The starting design is a 64-residue, three-helix minibinder set against the Holliday junction branch migration complex subunit RuvA from the Microgenomates group.

Target: MIGLLNGKVAYYNSVYLLLDVGGVGYKVIISQGVQKNLKNIGQSLFLHIYTHVREDLLELYGFLHRDDLELFEMLLSVSGVGPKTAMSIFSKGQSKDIVTAIASADTDFFTAVPRLGRKNAQKIIIELKNKVGGSKDIDLKGLDDKESQEILSALKTFGFTTGEIKESLKSITDKNISTDKKIKLALQFLGK

Starting binder: MSLRELVEKAYKFAGGDVEFTKLIVRVTLKVRYRRLRAAFGEEDYEEEEEEDYEEALRILRRLQ

Co-folded model of the target and the binder:
Amino acid sequence: MIGLLNGKVAYYNSVYLLLDVGGVGYKVIISQGVQKNLKNIGQSLFLHIYTHVREDLLELYGFLHRDDLELFEMLLSVSGVGPKTAMSIFSKGQSKDIVTAIASADTDFFTAVPRLGRKNAQKIIIELKNKVGGSKDIDLKGLDDKESQEILSALKTFGFTTGEIKESLKSITDKNISTDKKIKLALQFLGK
Amino acid sequence: MSLRELVEKAYKFAGGDVEFTKLIVRVTLKVRYRRLRAAFGEEDYEEEEEEDYEEALRILRRLQ
């Protein structure tokens, strides 16, 4: 995979640029925000790259800043959001605007993006709200033993909140069962 | 996390136990759609939830 490119702009339009790196011209898909930062053919440019590979497709998506690439990858983690849709979001606003829209549940920001339906906009907001609102370490002090702390940490990776998991663990009255059984009971509680 | 990532992570977490993987995936999707309904109200997401679960089962078959 290609993670970065540093070269000279050989061509650009509103959709992509060609970056000349040592005599190799890389076609890089860009947002309008990136395009507006292009001034001249021949200018030096450093891009953070997302490489999208399928059986019959190789595409490069380019960003000026690492934080933009990280947010792009977060957007891709939402089901129903592909690279072209995520790039269209970056043409609607900068990373700050996108983060603000997620944090404030601004569905209209996302539905203004072409090809982004209201249900996918809502998925973006709800799935990313906790990630953009400050991913602080989970306070484990409310748990009495290492097993409960390990179960909490494991279930957090699937997107359950600390409060939800703690409630599910409190519902388990029989403490003489395996960790796997405790996790299964916790999941059954969470699914009610 | 994408649906593929969810299934792969759940399968690894469950140690390859197919029924445990299904439980993790089903509950995770149920909670995700419950949050969507609570946050945005009057949306009917049952069809989408079922579609995501069926796709997750297809992904899981490929891991086996």
């Amino acid at each position: 995979m290609i993670g970065l490119l540093n070269g000279k702009v050989a061509y650009y339009n509103s959709v992509y640029l060609l970056l000349d790196v040592g005599g190799v011209g890389y076609k890089v898909i860009i947002s309008q925000g990136v395009q507006k930062n292009l001034k001249n053919i021949g200018q030096s440019l450093f891009l953070h790259i997302y490489t999208h590979v399928r059986e019959d497709l190789l595409e490069l998506y380019g960003f000026l800043h690492r934080d933009d690439l990280e947010l792009f990858e977060m957007l891709l983690s939402v089901s129903g959001v592909g690279p072209k849709t995520a790039m269209s979001i970056f043409s609607k606003g900068q990373s700050k605007d996108i983060v603000t829209a997620i944090a404030s549940a601004d569905t209209d920001f996302f539905t203004a993006v072409p090809r982004l339906g209201r249900k996918n906009a809502q998925k973006i907001i709800i799935e990313l709200k906790n990630k953009v609102g400050g991913s602080k370490d989970i306070d484990l002090k409310g748990l009495d033993d290492k097993e409960s702390q390990e179960i909490l940490s494991a279930l957090k990776t699937f997107g359950f909140t600390t409060g939800e998991i703690k409630e599910s663990l409190k519902s388990i009255t029989d403490k003489n069962i395996s960790t796997d059984k405790k996790i299964k009971l916790a999941l059954q509680f969470l699914g009610k | 996390m994408s649906l593929r990532e969810l299934v792969e992570k759940a399968y690894k977490f469950a140690g390859g136990d197919v029924e445990f993987t299904k439980l993790i995936v089903r509950v995770t999707l149920k909670v995700r759609y419950r949050r969507l309904r609570a946050a945005f109200g009057e949306e009917d997401y049952e069809e989408e939830e079922e579609e995501d679960y069926e796709e997750a089962l297809r992904i899981l078959r490929r891991l086996q």

The binder's first helix and part of its second lie against a largely hydrophobic patch that includes the target's Ala154, Phe158, Phe160, Ile183 and Leu187. Further along, the second helix hydrogen-bonds to the end of the target chain, and both it and the third helix reach the stretch from the target's Lys119 to Ile126. All structures and outcomes here come from computer prediction, and none has been measured.

Problem. Is F40Y predicted to hurt binding?

Solution. No, predicted binding is essentially unchanged. Phe40, in the binder's second helix, rests against the target's Gln122 and Ile125. Tyrosine keeps Gln122 and trades Ile125 for Ile126, with no hydrogen bond to the target from its added hydroxyl. One ring seems to serve as well as the other, and the starting design remains the running best.

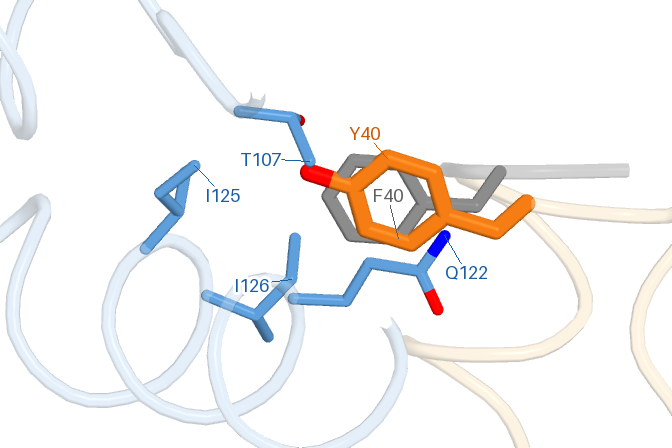
F40Y beside the target's Gln122, Ile125 and Ile126, with the old side chain in gray, the new one in orange and target residues in blue. In every panel, a dashed line is a polar contact in that particular model; the discussion ignores those that don't recur across predictions.

Problem. How does K12V+F13L+Y45A alter the modelled recognition of the target?

Solution. Predicted recognition improves. In the first helix, position 12 has no lasting contact before or after, while Leu13 keeps the phenylalanine's contacts with the target's Ala154 and Phe158 but gives up Ile183. In the third helix, Ala45 loses the tyrosine's packing against the target's Lys119 and its hydrogen bond to Gln122.

The binder shifts: its Phe20 gains the target's Asp180 and its Ile24 gains Leu187, while its Ser2 and Tyr33 let go of the target's Ser77 and Lys123. It may now sit better on the hydrophobic patch, though no single change can take the credit. All three are carried forward.

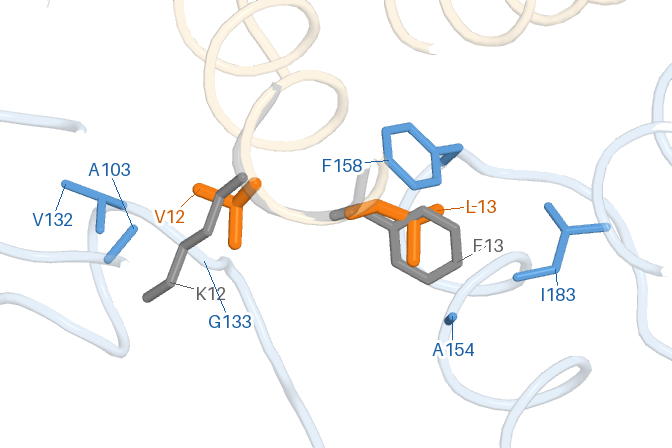
F13L and K12V, with the old binder overlaid on the new pose, near target residues including Ala154, Phe158 and Ile183.

Problem. Which better describes the E51A variant: a stronger predicted binder than the running best, or a weaker one?

Solution. A stronger one, by prediction. Position 51 lies in the binder's third helix, and neither glutamate nor alanine there holds on to the target. The pose shifts, but the contacts do not explain the gain. Alanine favors helices, and removing a charge from this acidic stretch could ease internal repulsion, though that is conjecture. E51A joins the running best.

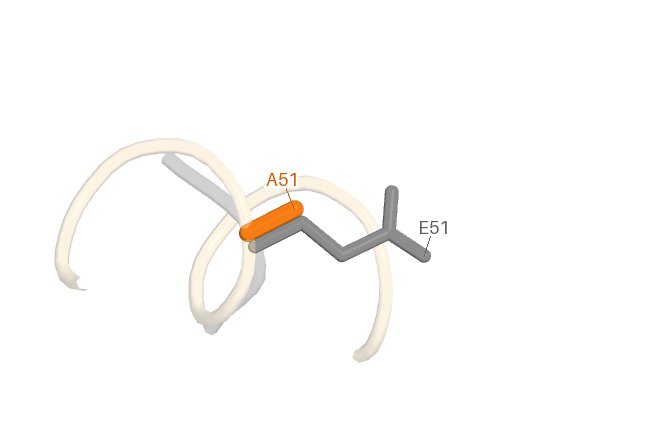
E51A, with no target residue near enough to show.

Problem. Should the L13W variant be considered a downgrade in predicted binding?

Solution. Yes, a large one. Tryptophan keeps the leucine's contacts with the target's Ala154 and Phe158 and adds Ile183. However, the binder moves, and although its Phe40 picks up the target's Gln122, its Phe20 loses Asp180 and its Ile24 loses Leu187. The bulky double ring probably props the binder away from its better fit. Leu13 stays.

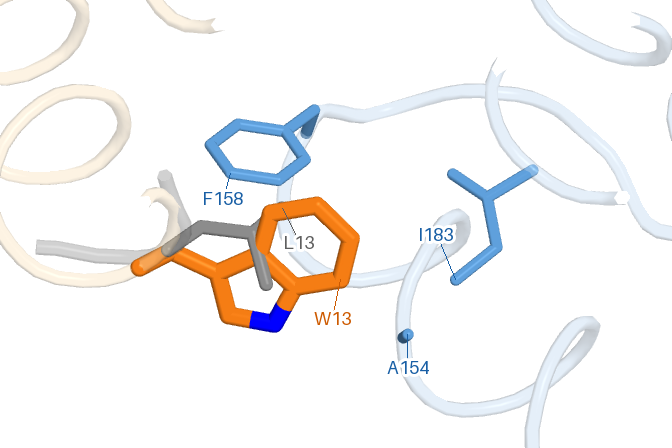
L13W by the target's Ala154, Phe158 and Ile183, with the old binder overlaid on the new pose.

Problem. Would L23F be expected to strengthen the binder's grip?

Solution. No, the predicted grip is much weaker. Leu23, in the second helix, lies against the target's Lys184 and Leu187. Phenylalanine keeps both and reaches Gln188, but the pose changes and the binder's Leu13 comes off the target's Ala154. New contacts, from the binder's Arg32 to the target's Glu127 and from its Leu36 to Lys123 and Ile126, do not compensate. The ring seems to suit this spot less well than a compact, branched side chain, and Leu23 is kept.

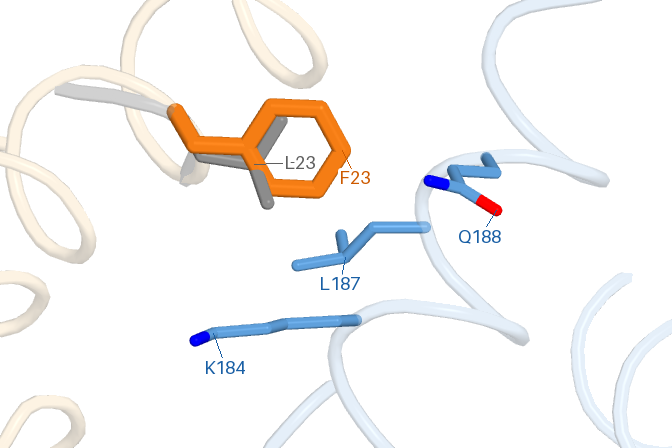
L23F near the target's Lys184, Leu187 and Gln188, with the old binder superposed on the new pose.

Problem. Does V25L+E49D+R58E hurt binding in the prediction?

Solution. Yes, predicted binding suffers. Position 25 in the second helix and positions 49 and 58 in the third have no stable target contact in either form, yet the binder moves. Its Met1 leaves the target's Phe158 for Leu76 and Ser77, its Leu13 loses Ala154, and its Lys30 no longer packs against Gly191. Altered packing or charge within the binder may be responsible, but the three effects cannot be separated. None is kept.

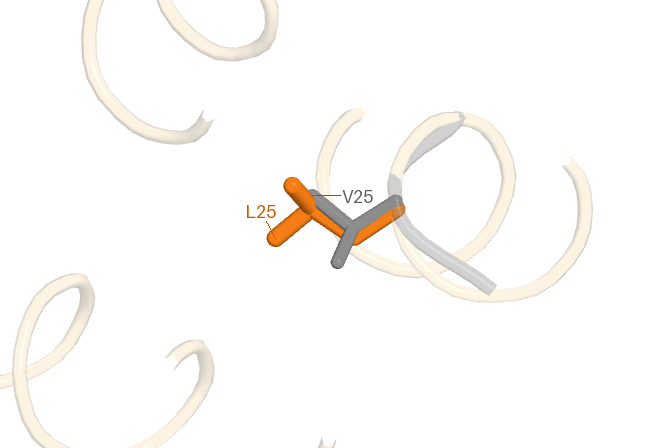
V25L, with the old binder overlaid on the new pose and no target residue within drawing range.

Problem. How does F20S affect predicted recognition of the target?

Solution. Modelled recognition worsens sharply. Phe20, in the second helix, covers the target's Asp180, Ile183 and Lys184, whereas serine holds none of them. The binder shifts, bringing its Leu36 and Phe40 against the target's Gln122, and Phe40 against Ile125 too. A small polar side chain presumably cannot replace a ring that buries both the isoleucine and the hydrocarbon stem of the lysine. Phe20 stays.

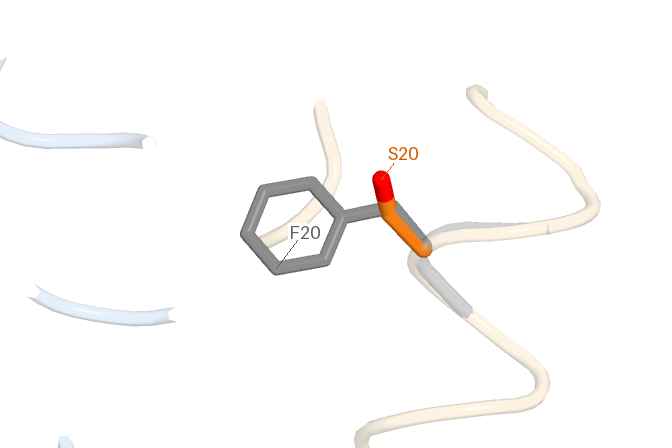
F20S, with the old binder superposed on the new pose and no target residue close enough to appear.

Problem. Is the R34Q variant computed to be a stronger binder than the running best, or a weaker one?

Solution. It is predicted to be weaker. From the second helix, Arg34 hydrogen-bonds to the backbone of the target's Leu190, Gly191 and Lys192, where a helix and the chain itself end. Glutamine only grazes Lys192. Arginine's reach, positive charge and several hydrogen-bond donors probably suit the exposed carbonyl oxygens there, so the shorter, neutral residue is a poor substitute. Arg34 is retained.

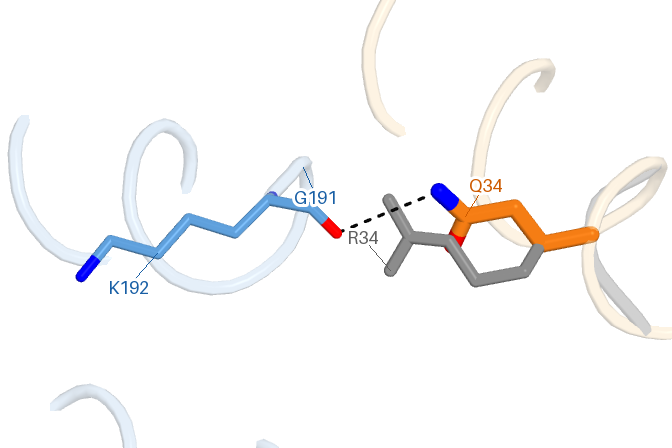
R34Q next to the target's Gly191 and Lys192, with the old binder overlaid on the new pose.

Problem. We would like to know whether the L23N variant is a predicted downgrade from the running best.

Solution. Yes, by a wide margin. Asparagine loses the leucine's contact with the target's Lys184 and only brushes Leu187. The pose shifts, and the binder's Leu13 again leaves the target's Ala154. Asparagine is near leucine in size but polar, so together with L23F this suggests that the site needs both hydrophobicity and the right shape. Leu23 stays.

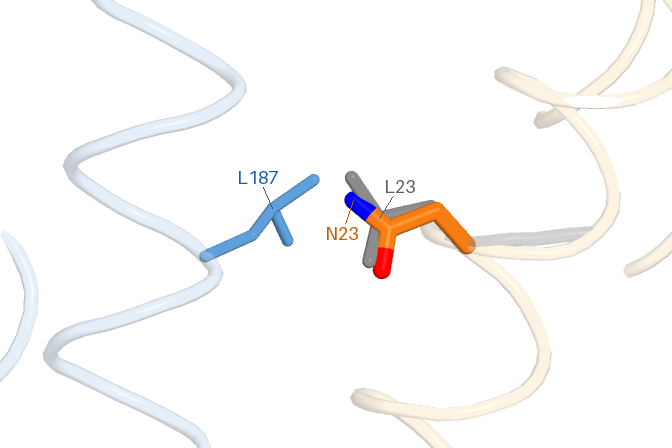
L23N beside the target's Leu187, with the old binder laid over the new pose.

Problem. Would R35F tighten the modelled grip on the target?

Solution. No, it loosens the predicted grip. Arg35, in the second helix, hydrogen-bonds to the backbone of the target's Gly159 and forms a salt bridge with Glu164. Phenylalanine can do neither and leans on the target's Arg66 instead. The binder's neighboring Arg34 also loses its bond to the target's Gly191. This polar site appears to favor a positively charged donor, and Arg35 is kept.

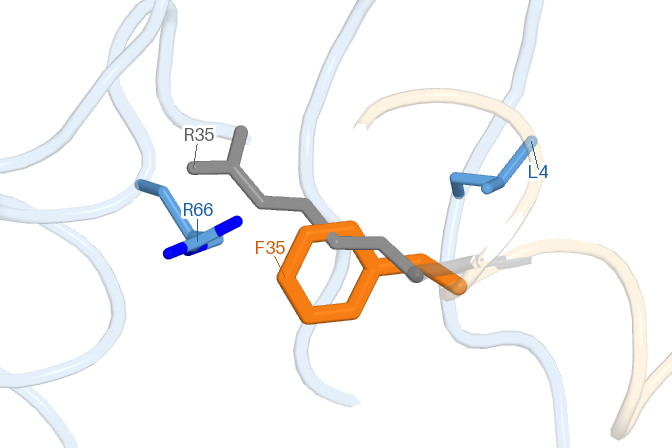
R35F with the target's Leu4 and Arg66.

Problem. Is M1R+F20M+R35Q expected to hurt binding?

Solution. Yes, predicted binding falls steeply. At the binder's amino terminus, arginine gives up the methionine's contact with the target's Phe158. Met20 still touches the target's Ile183 and Lys184 but not Asp180, and Gln35 holds neither Gly159 nor Glu164. The binder's Arg34 also loses its bond to the target's Leu190. Packing and polar contacts disappear together, so the blame cannot be divided. The running best stands.

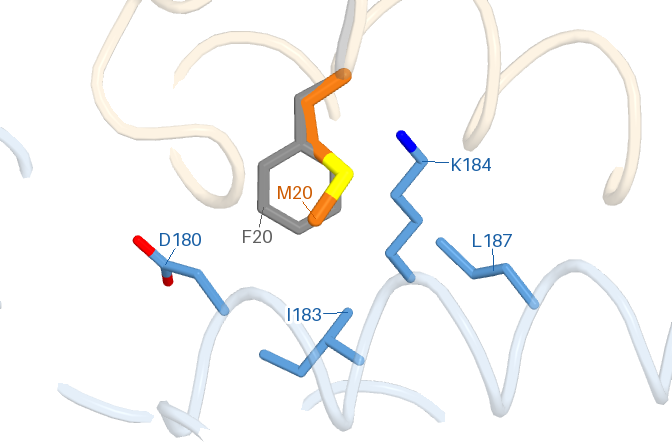
F20M among the target's Asp180, Ile183, Lys184 and Leu187, with the old binder overlaid on the new pose.

Problem. What does L36R do to the binder's predicted recognition of the target?

Solution. Recognition improves in the model. Leu36, in the second helix, touched the target in the starting design but has no lasting contact in the running best, and arginine makes none either. Elsewhere, the binder's Glu8 gains a salt bridge with the target's Arg118. The benefit seems indirect, and the contacts do not show how it arises. L36R is carried forward.

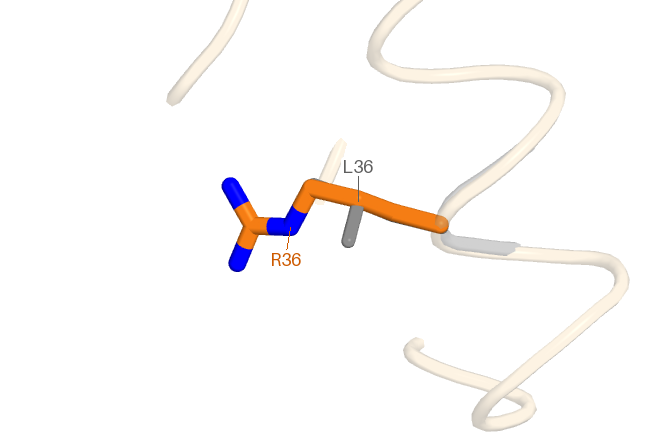
L36R, with the old binder superposed on the new pose and no target residue near enough to draw.

Problem. Which better describes the A14G+F20E+R35K variant: stronger or weaker in predicted binding?

Solution. Much weaker, by prediction. Gly14, in the first helix, loses the alanine's faint contact with the target's Lys129, and glycine tends to loosen helices. Glu20 packs against the target's Lys184 and forms a salt bridge with it, but abandons Asp180 and Ile183. Lys35 keeps the bridge to the target's Glu164 without the bond to Gly159.

The binder's Leu13 also swaps the target's Ala154 for Ile183, and its Leu23 loses Leu187. Losing the ring at position 20 is a plausible contributor, given F20S, but it is not isolated here. All three changes are dropped.

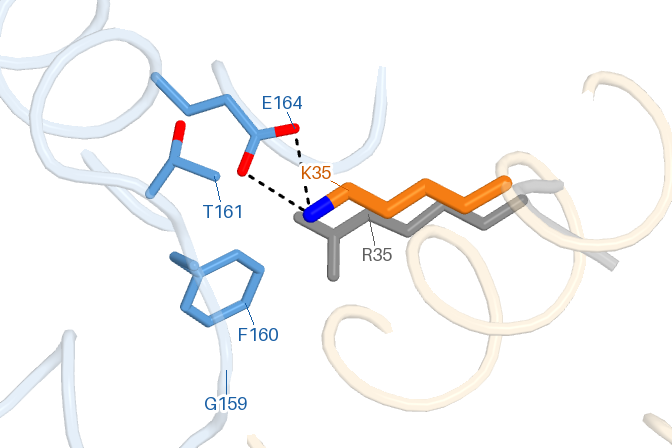
R35K by the target's Gly159, Phe160, Thr161 and Glu164.

Problem. Should the L13S variant count as a predicted downgrade?

Solution. Yes, a downgrade. In the running best, Leu13 nestles against the target's Ala105, Ala154 and Phe158, and its backbone hydrogen-bonds to Lys129. Serine preserves that bond and the Phe158 contact but loses both alanines. With L13W, this suggests a pocket best filled by a medium-sized hydrophobic residue. Leu13 is retained.

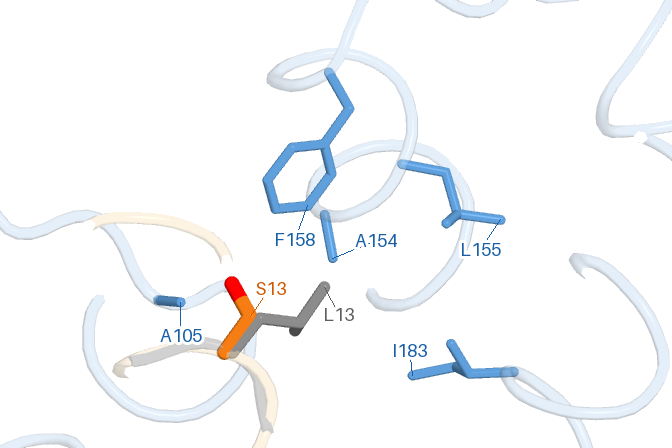
L13S among the target's Ala105, Ala154, Leu155, Phe158 and Ile183.

Problem. Is E8D predicted to strengthen the binder's hold?

Solution. No, predicted binding stays roughly where it was. Glu8, in the first helix, forms a salt bridge with the target's Arg118, while the shorter aspartate merely skims Arg118 and Gln122. The bridge therefore seems to contribute little, which also argues against crediting it for the gain from L36R. Glu8 stays.

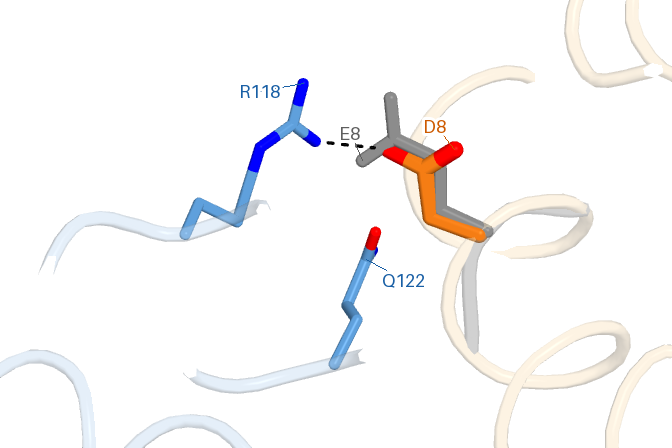
E8D near the target's Arg118 and Gln122.

The best design overall is K12V+F13L+L36R+Y45A+E51A. It is predicted to bind far better than the starting design, and its interface is modelled with confidence.

Final binder: MSLRELVEKAYVLAGGDVEFTKLIVRVTLKVRYRRRRAAFGEEDAEEEEEADYEEALRILRRLQ

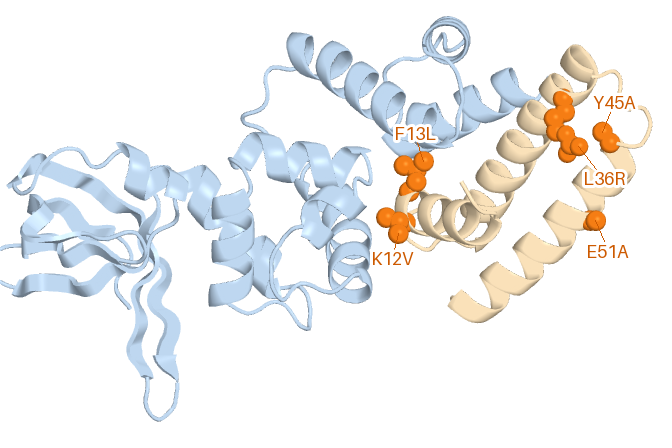
The final complex, with the target in pale blue, the binder in pale orange and the side chains that differ from the start as orange spheres.

For this target, the predictions favor a well-fitted hydrophobic face on the binder's first two helices. That means leucine at position 13 against the target's Ala105, Ala154 and Phe158, phenylalanine at 20 over Asp180, Ile183 and Lys184, and leucine at 23 against Lys184 and Leu187. The binder's Met1, Leu6, Lys9, Ala10, Ile24, Val27 and Val31 complete the cover around the target's Phe158, Phe160 and Leu187, and its Tyr11 and Val12 meet the target's Gln122, Ile125 and Ile126, though none of these was tested alone.

Beside that face, the predictions favor two arginines: one at 34 for the target backbone from Leu190 to Lys192, and one at 35 for Gly159 and Glu164. They disfavor tryptophan at 13, phenylalanine at 23, small polar residues at 13, 20 or 23, glutamine at 34 and phenylalanine at 35. Binder positions 8 and 40 tolerate the conservative changes tried, while Arg36 and Ala51 show that residues without steady target contact can still improve predicted binding.